The starting design was a 79-residue helical minibinder against a CdiI immunity protein domain-containing protein from an unclassified Mesorhizobium.

Target sequence: MTAYNTIQPFKDWLDIVEQHYGSLDKFSDAPTVRIQLEHVNDTLAENESLIKHLTTAEAWPWEQDNKFLRELKEQLEQWLAQRSSPTTTNT

Starting design: PSIEEMLEEMEKIAEKNPHLREYFKKAKELVEKVLKEAEEEVEELRKISPAAGNSLKAHQLKTIRLLARFMLDDFRHQQ

This is the structural model for those sequences.
């Protein structure tokens, strides 16, 4: 049985994004990243609620997914923080 | 919103924005690849444990929807 790799599809997508724009900084803006971060947080909460009802075997894919989602969350938060003065409107 | 509905919206955006056509092609190919691989794994796991297979299916659908939502958010930003 091959373990499902939840992280790889998101890494593949981020590679595609980075190849097209040269970096994630030129690709997106803070409102879009905040929406994506909200999706990640909602998914983490839903996964933890579902895990309460699962056996160990059933829960394993969700727990692996949560490890990836926490990493993704940190990267998105770092992106927002790297923009430093978030009150700057255009530059 | 279904994965197909999100891909349709991204396709419409790409039609209006030629610089996003290759981007959409890559996004669609990735989603289709992930759906195919996920379906094969669910079928194998169901033979061992129907409950585990159903849980994996629910997980995969949510994960792929999240991926599609990330893609759609990017396309909406770029249009």
């Amino acid at each position: 049985m091959t373990a499902y790799n939840t992280i790889q599809p998101f890494k593949d997508w981020l590679d595609i994004v980075e190849q097209h724009y040269g970096s994630l900084d030129k690709f997106s803006d803070a409102p879009t990243v905040r929406i994506q971060l909200e999706h990640v947080n909602d998914t983490l909460a839903e996964n933890e609620s579902l895990i309460k009802h699962l056996t160990t075997a059933e829960a394993w894919p969700w727990e692996q997914d949560n490890k990836f989602l926490r990493e993704l969350k940190e990267q998105l938060e770092q992106w927002l923080a790297q923009r430093s003065s978030p009150t700057t409107t255009n530059t | 919103p279904s994965i197909e509905e999100m891909l349709e919206e991204m396709e419409k955006i790409a039609e209006k924005n030629p610089h996003l056509r290759e981007y959409f092609k890559k996004a669609k190919e990735l989603v289709e690849k992930v759906l195919k691989e996920a379906e094969e794994e669910v079928e194998e796991l169901r033979k061992i444990s129907p409950a585990a297979g159903n849980s994996l299916k629910a997980h995969q659908l949510k994960t792929i929807r999240l991926l599609a939502r990330f893609m759609l958010d990017d396309f909406r930003h770029q249009q």

All structures and binding effects described here are model predictions, and experiments might show otherwise.

Two binder helices formed the interface. On helix 2, Y23, A27 and L30 gathered around target W13. Helix 3 ran from target P61 and W62, beside binder H59, past target F10, beside binder L66 and F70, to target F27, beside binder D74. Binder K62 formed a salt bridge with target E46.

## Design 1: Y23M

Predicted affinity rose with Y23M. The tyrosine had rested against target W13, I16, V17, H20 and Y21; methionine kept these neighbors and also reached target F27. A flexible, slimmer side chain may have fitted this largely hydrophobic patch better. This design became the reference, the best so far and the base for further substitutions.

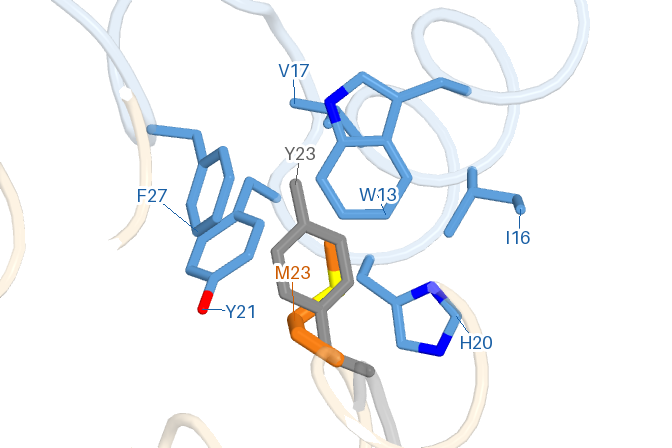
Y23M among target W13, Y21 and F27, with the old side chain gray, the new one orange and target residues blue. In every panel, a dashed line is a polar contact in that particular model; the description keeps to bonds found in a majority of the models.

## Design 2: L66I

L66I was predicted to be deleterious and was dropped. Midway along helix 3, isoleucine still met target F10 and T43 but lost leucine's contact with target H39. Binder S55 also lost a hydrogen bond to the target E58 backbone. Branching nearer the backbone probably suited this spot less well.

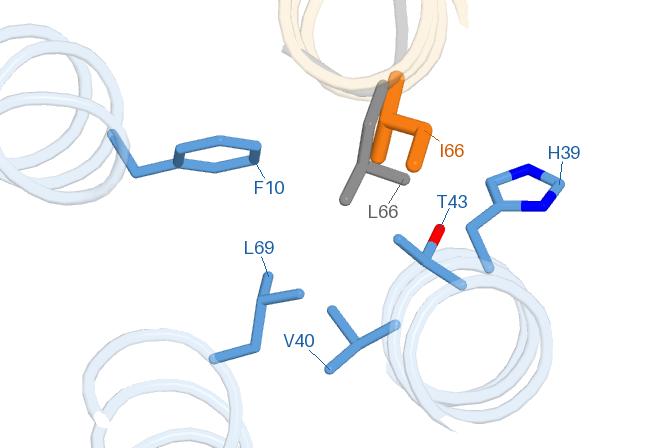
L66I beside target F10, H39 and T43.

## Design 3: H59M

With H59M, the binder was predicted to bind more tightly, and the substitution was kept. In the reference, this helix 3 histidine lay against target P61, W62 and D65, hydrogen bonding to the last. Methionine gave up the bond but retained those neighbors and added target T6, suggesting that filling the space mattered more.

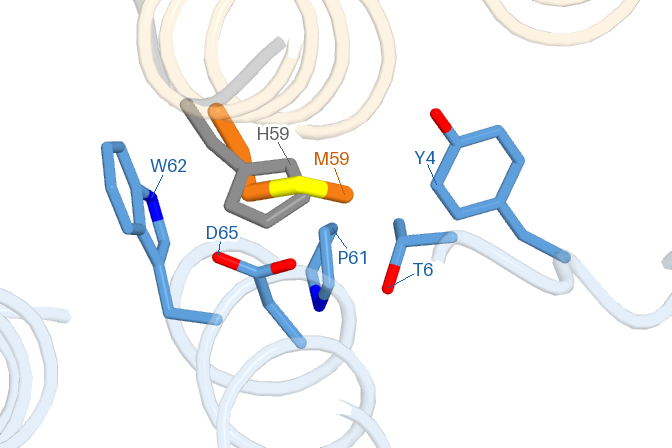
H59M with target T6, P61, W62 and D65.

## Design 4: M71R/H77K

M71R/H77K, late in helix 3, was predicted to be neutral. Position 71 moved from target W13 to H20. At 77, a salt bridge replaced the hydrogen bond to target D29, and contact with target S28 disappeared. The binder shifted as well, so gains and losses may have canceled. The reference stood.

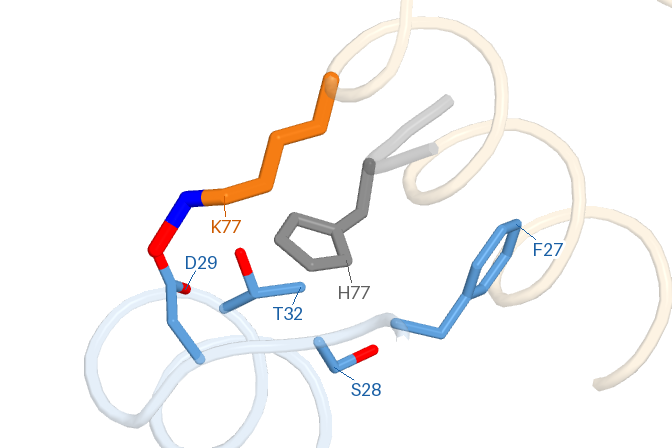
H77K near target S28 and D29.

## Design 5: A58M

A58M left predicted affinity essentially unchanged and was not adopted. Either side chain at this helix 3 position touched only target W62, so the extra length found no new partner.

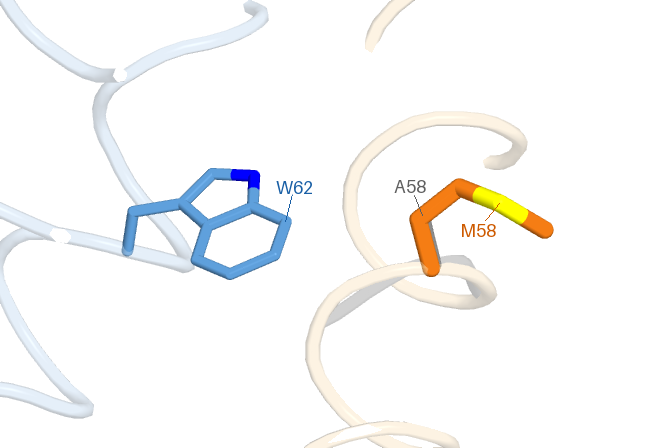
A58M next to target W62.

## Design 6: L30M/F75W

L30M/F75W was expected neither to help nor to hurt. On helix 2, methionine stayed with target W13 and exchanged target D12 for I16. On helix 3, phenylalanine had touched target W13 and F27, whereas the larger tryptophan found no lasting partner. The binder settled differently, and neither substitution was kept.

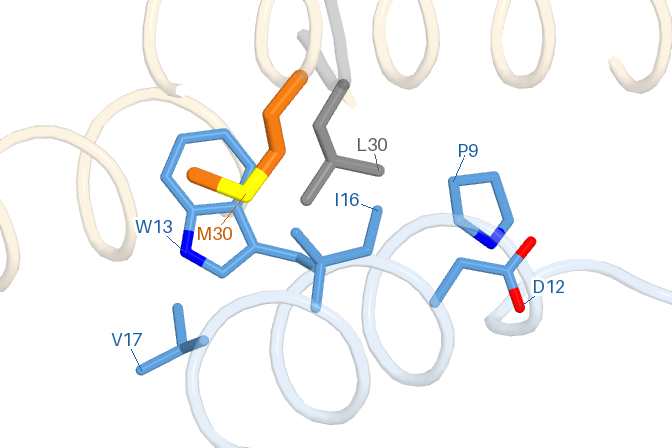
L30M alongside target D12, W13 and I16.

## Design 7: R69L

Predicted affinity fell sharply with R69L, which was discarded. Arginine had leaned from helix 3 onto target H39, which leucine only grazed, and binder D74 lost a hydrogen bond to target W13. Arginine's length or charge may have mattered, but these modest contact changes did not fully explain so large a drop.

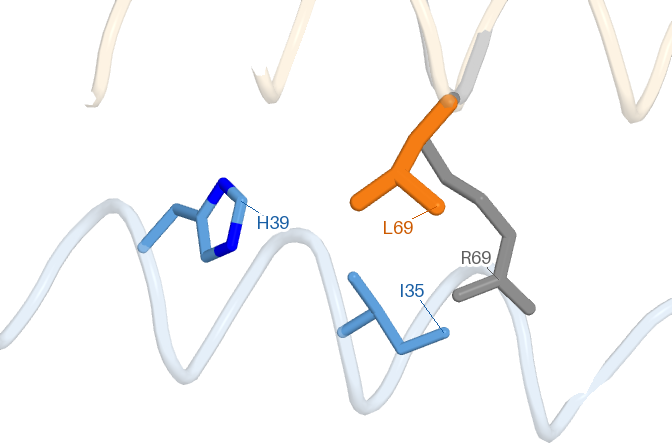
R69L near target I35 and H39, with the old binder overlaid on the new pose.

## Design 8: F70H/H77S

The F70H/H77S design was predicted to bind far more weakly and was set aside. In the reference, binder F70 nestled among target F10, Q36, V40, L72 and L76, while binder H77 hydrogen bonded to target D29. The variant could not be placed reliably, leaving its contacts unknown. A polar histidine in that mostly hydrophobic pocket was a plausible cause, though neither substitution was tested alone.

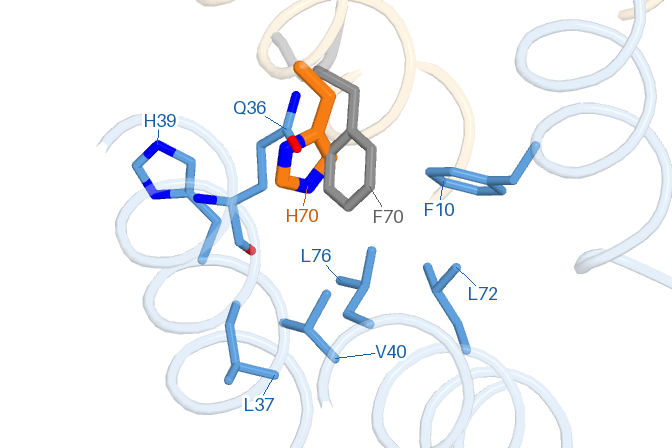
F70H among target F10, V40, L72 and L76, with the variant overlaid on the earlier design's pose.

## Design 9: E22I/A52M

E22I/A52M was predicted to be beneficial, and both substitutions entered the reference. On helix 2, isoleucine lay against target H20 as glutamate had. Early in helix 3, alanine had scarcely reached target A57 and P61, whereas methionine sat against target A57 and W60. Added nonpolar surface could have helped at either site.

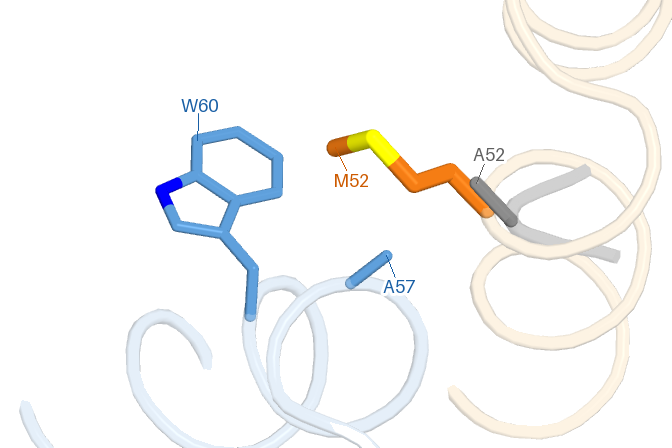
A52M beside target A57 and W60.

## Design 10: M23I/M52F/S55H

M23I/M52F/S55H raised predicted affinity and was carried forward. Isoleucine kept all of methionine's partners at 23. Phenylalanine at 52 held target W60 and traded target A57 for P61, both ring systems that suit an aromatic neighbor. Histidine at 55 preserved the hydrogen bond to target W62, lost the one to the target E58 backbone and reached target L54. Elsewhere, binder H19 and E41 gained hydrogen bonds to target Y21 and A3, respectively. No single substitution could be credited.

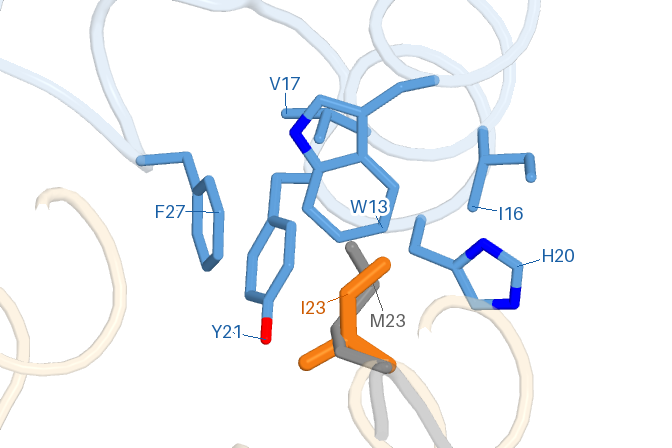
M23I among target W13, I16, V17 and F27.

## Design 11: H19E/F52L/M59A

H19E/F52L/M59A was expected to hurt, so the reference was retained. Position 19 on helix 2 lost its backbone hydrogen bond to target Y21, leucine at 52 left target W60 for E58, and alanine at 59 no longer reached target T6 or D65. Any of these losses could have contributed.

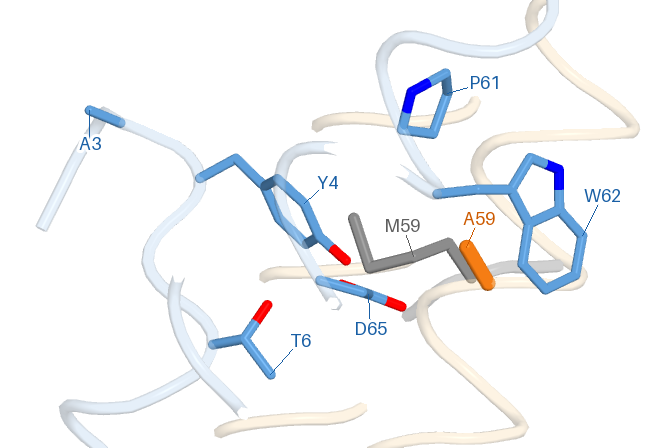
M59A with target T6, P61, W62 and D65.

## Design 12: F52K

Predicted affinity fell with F52K, and phenylalanine stayed. Lysine touched only target A57, abandoning target W60 and P61, while binder E41 lost its bond to the target A3 backbone. A charged, flexible chain was probably a poor match for those nonpolar rings.

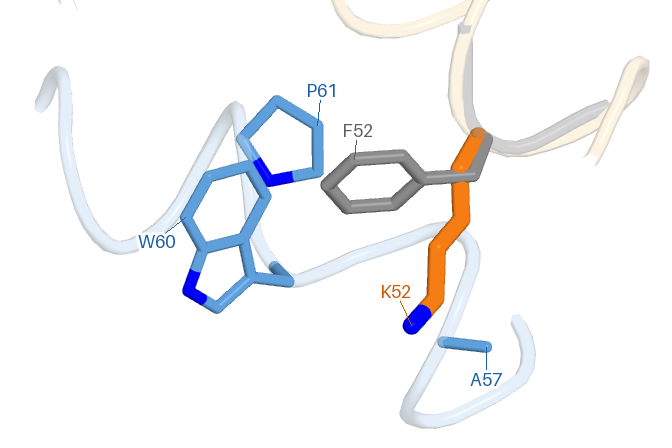
F52K near target A57, W60 and P61.

## Design 13: D74H

D74H was predicted to weaken binding and was not kept. Near the end of helix 3, aspartate had hydrogen bonded to target S28 and Q36. Histidine remained against target F27 and bonded to its backbone instead. The compact carboxylate appeared better suited to bridging the two polar partners.

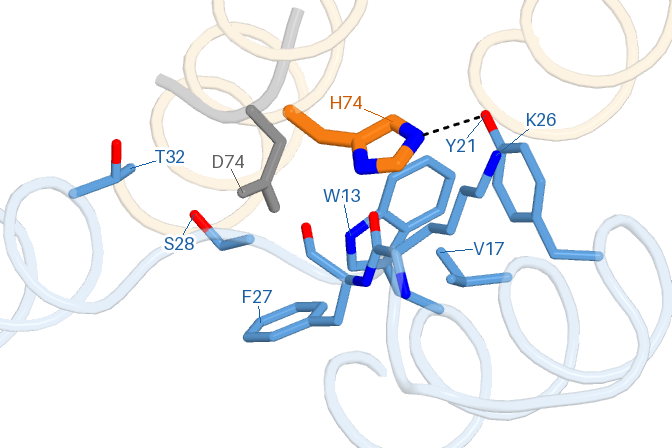
D74H beside target F27 and S28.

## Design 14: E41R/D74G

E41R/D74G was predicted to be strongly deleterious and went no further. On helix 2, glutamate had touched target T2 and bonded to the target A3 backbone; arginine lay against target Y4 instead. Glycine at 74 lost the bonds to target S28 and Q36 and may also have loosened the helix. The two effects could not be separated.

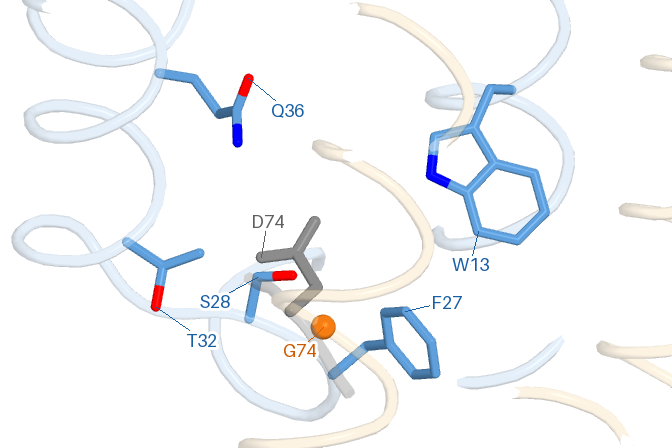
D74G with target F27, S28, T32 and Q36.

## Design 15: I23Y/R69L

With I23Y/R69L, the binder was predicted to bind much more weakly, and the reference stood. Tyrosine at 23 lost isoleucine's contacts with target W13 and V17, while leucine at 69 this time stayed against target H39. Both residues had been disfavored individually, in designs 1 and 7, so both may have contributed.

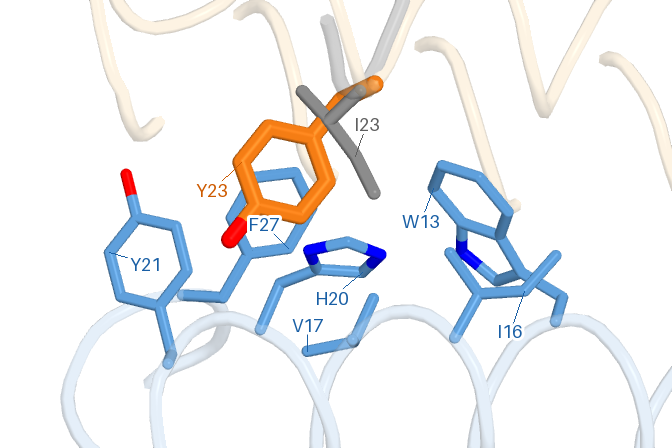
I23Y among target W13, V17, H20 and Y21.

## Design 16: I22K/T63K

I22K/T63K was expected to hurt considerably and was rejected. Lysine at 22 nearly lost touch with target H20. In the middle of helix 3, threonine had fitted against target T6 and F10 and hydrogen bonded to target D65; lysine met only target F68. It formed no salt bridge with target D65, perhaps being too long for the site, although the loss could have come from either substitution.

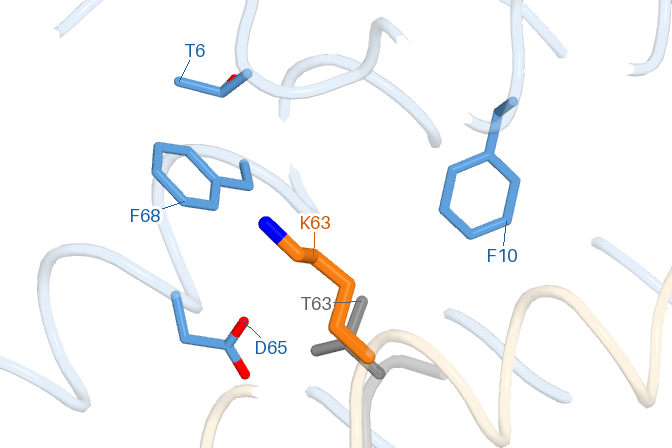
T63K near target T6, F10, D65 and F68.

## The final design

Design 10 was the best overall, carrying E22I/Y23I/A52F/S55H/H59M relative to the start. It was predicted to bind far more tightly than the starting design, with a confidently modelled interface.

Final sequence: PSIEEMLEEMEKIAEKNPHLRIIFKKAKELVEKVLKEAEEEVEELRKISPAFGNHLKAMQLKTIRLLARFMLDDFRHQQ

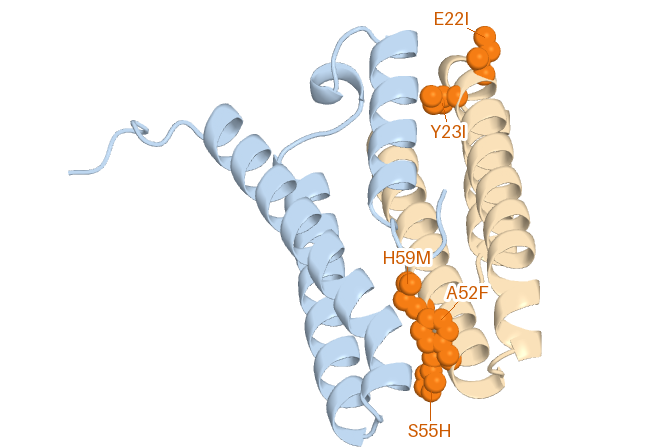
The final complex, with the target pale blue, the binder pale orange and side chains that differ from the start as orange spheres.

## What this target wants

The predictions favored hydrophobic side chains shaped to each patch. Binder position 23, facing target W13 and V17, did better with methionine or isoleucine than tyrosine. Methionine suited binder 59, beside target P61 and W62, and leucine outperformed isoleucine at binder 66. Binder 52 favored a large nonpolar residue against target W60. Binder F70 appeared to anchor the pocket around target F10, though it was only changed alongside another residue.

Among the binder's polar residues, the predictions favored keeping R69 against target H39 and D74 bonded to target S28 and Q36. Support for binder E41, H55 and T63, as for nonpolar I22, came only from combined substitutions.

Extra bulk at binder 58 brought no predicted gain, nor did the design with a new salt bridge to target D29. The models argued against lysine at binder 52, leucine at 69 and histidine at 74 and, less certainly, against lysine at 22 or 63, alanine at 59, a polar ring at 70 and glycine at 74.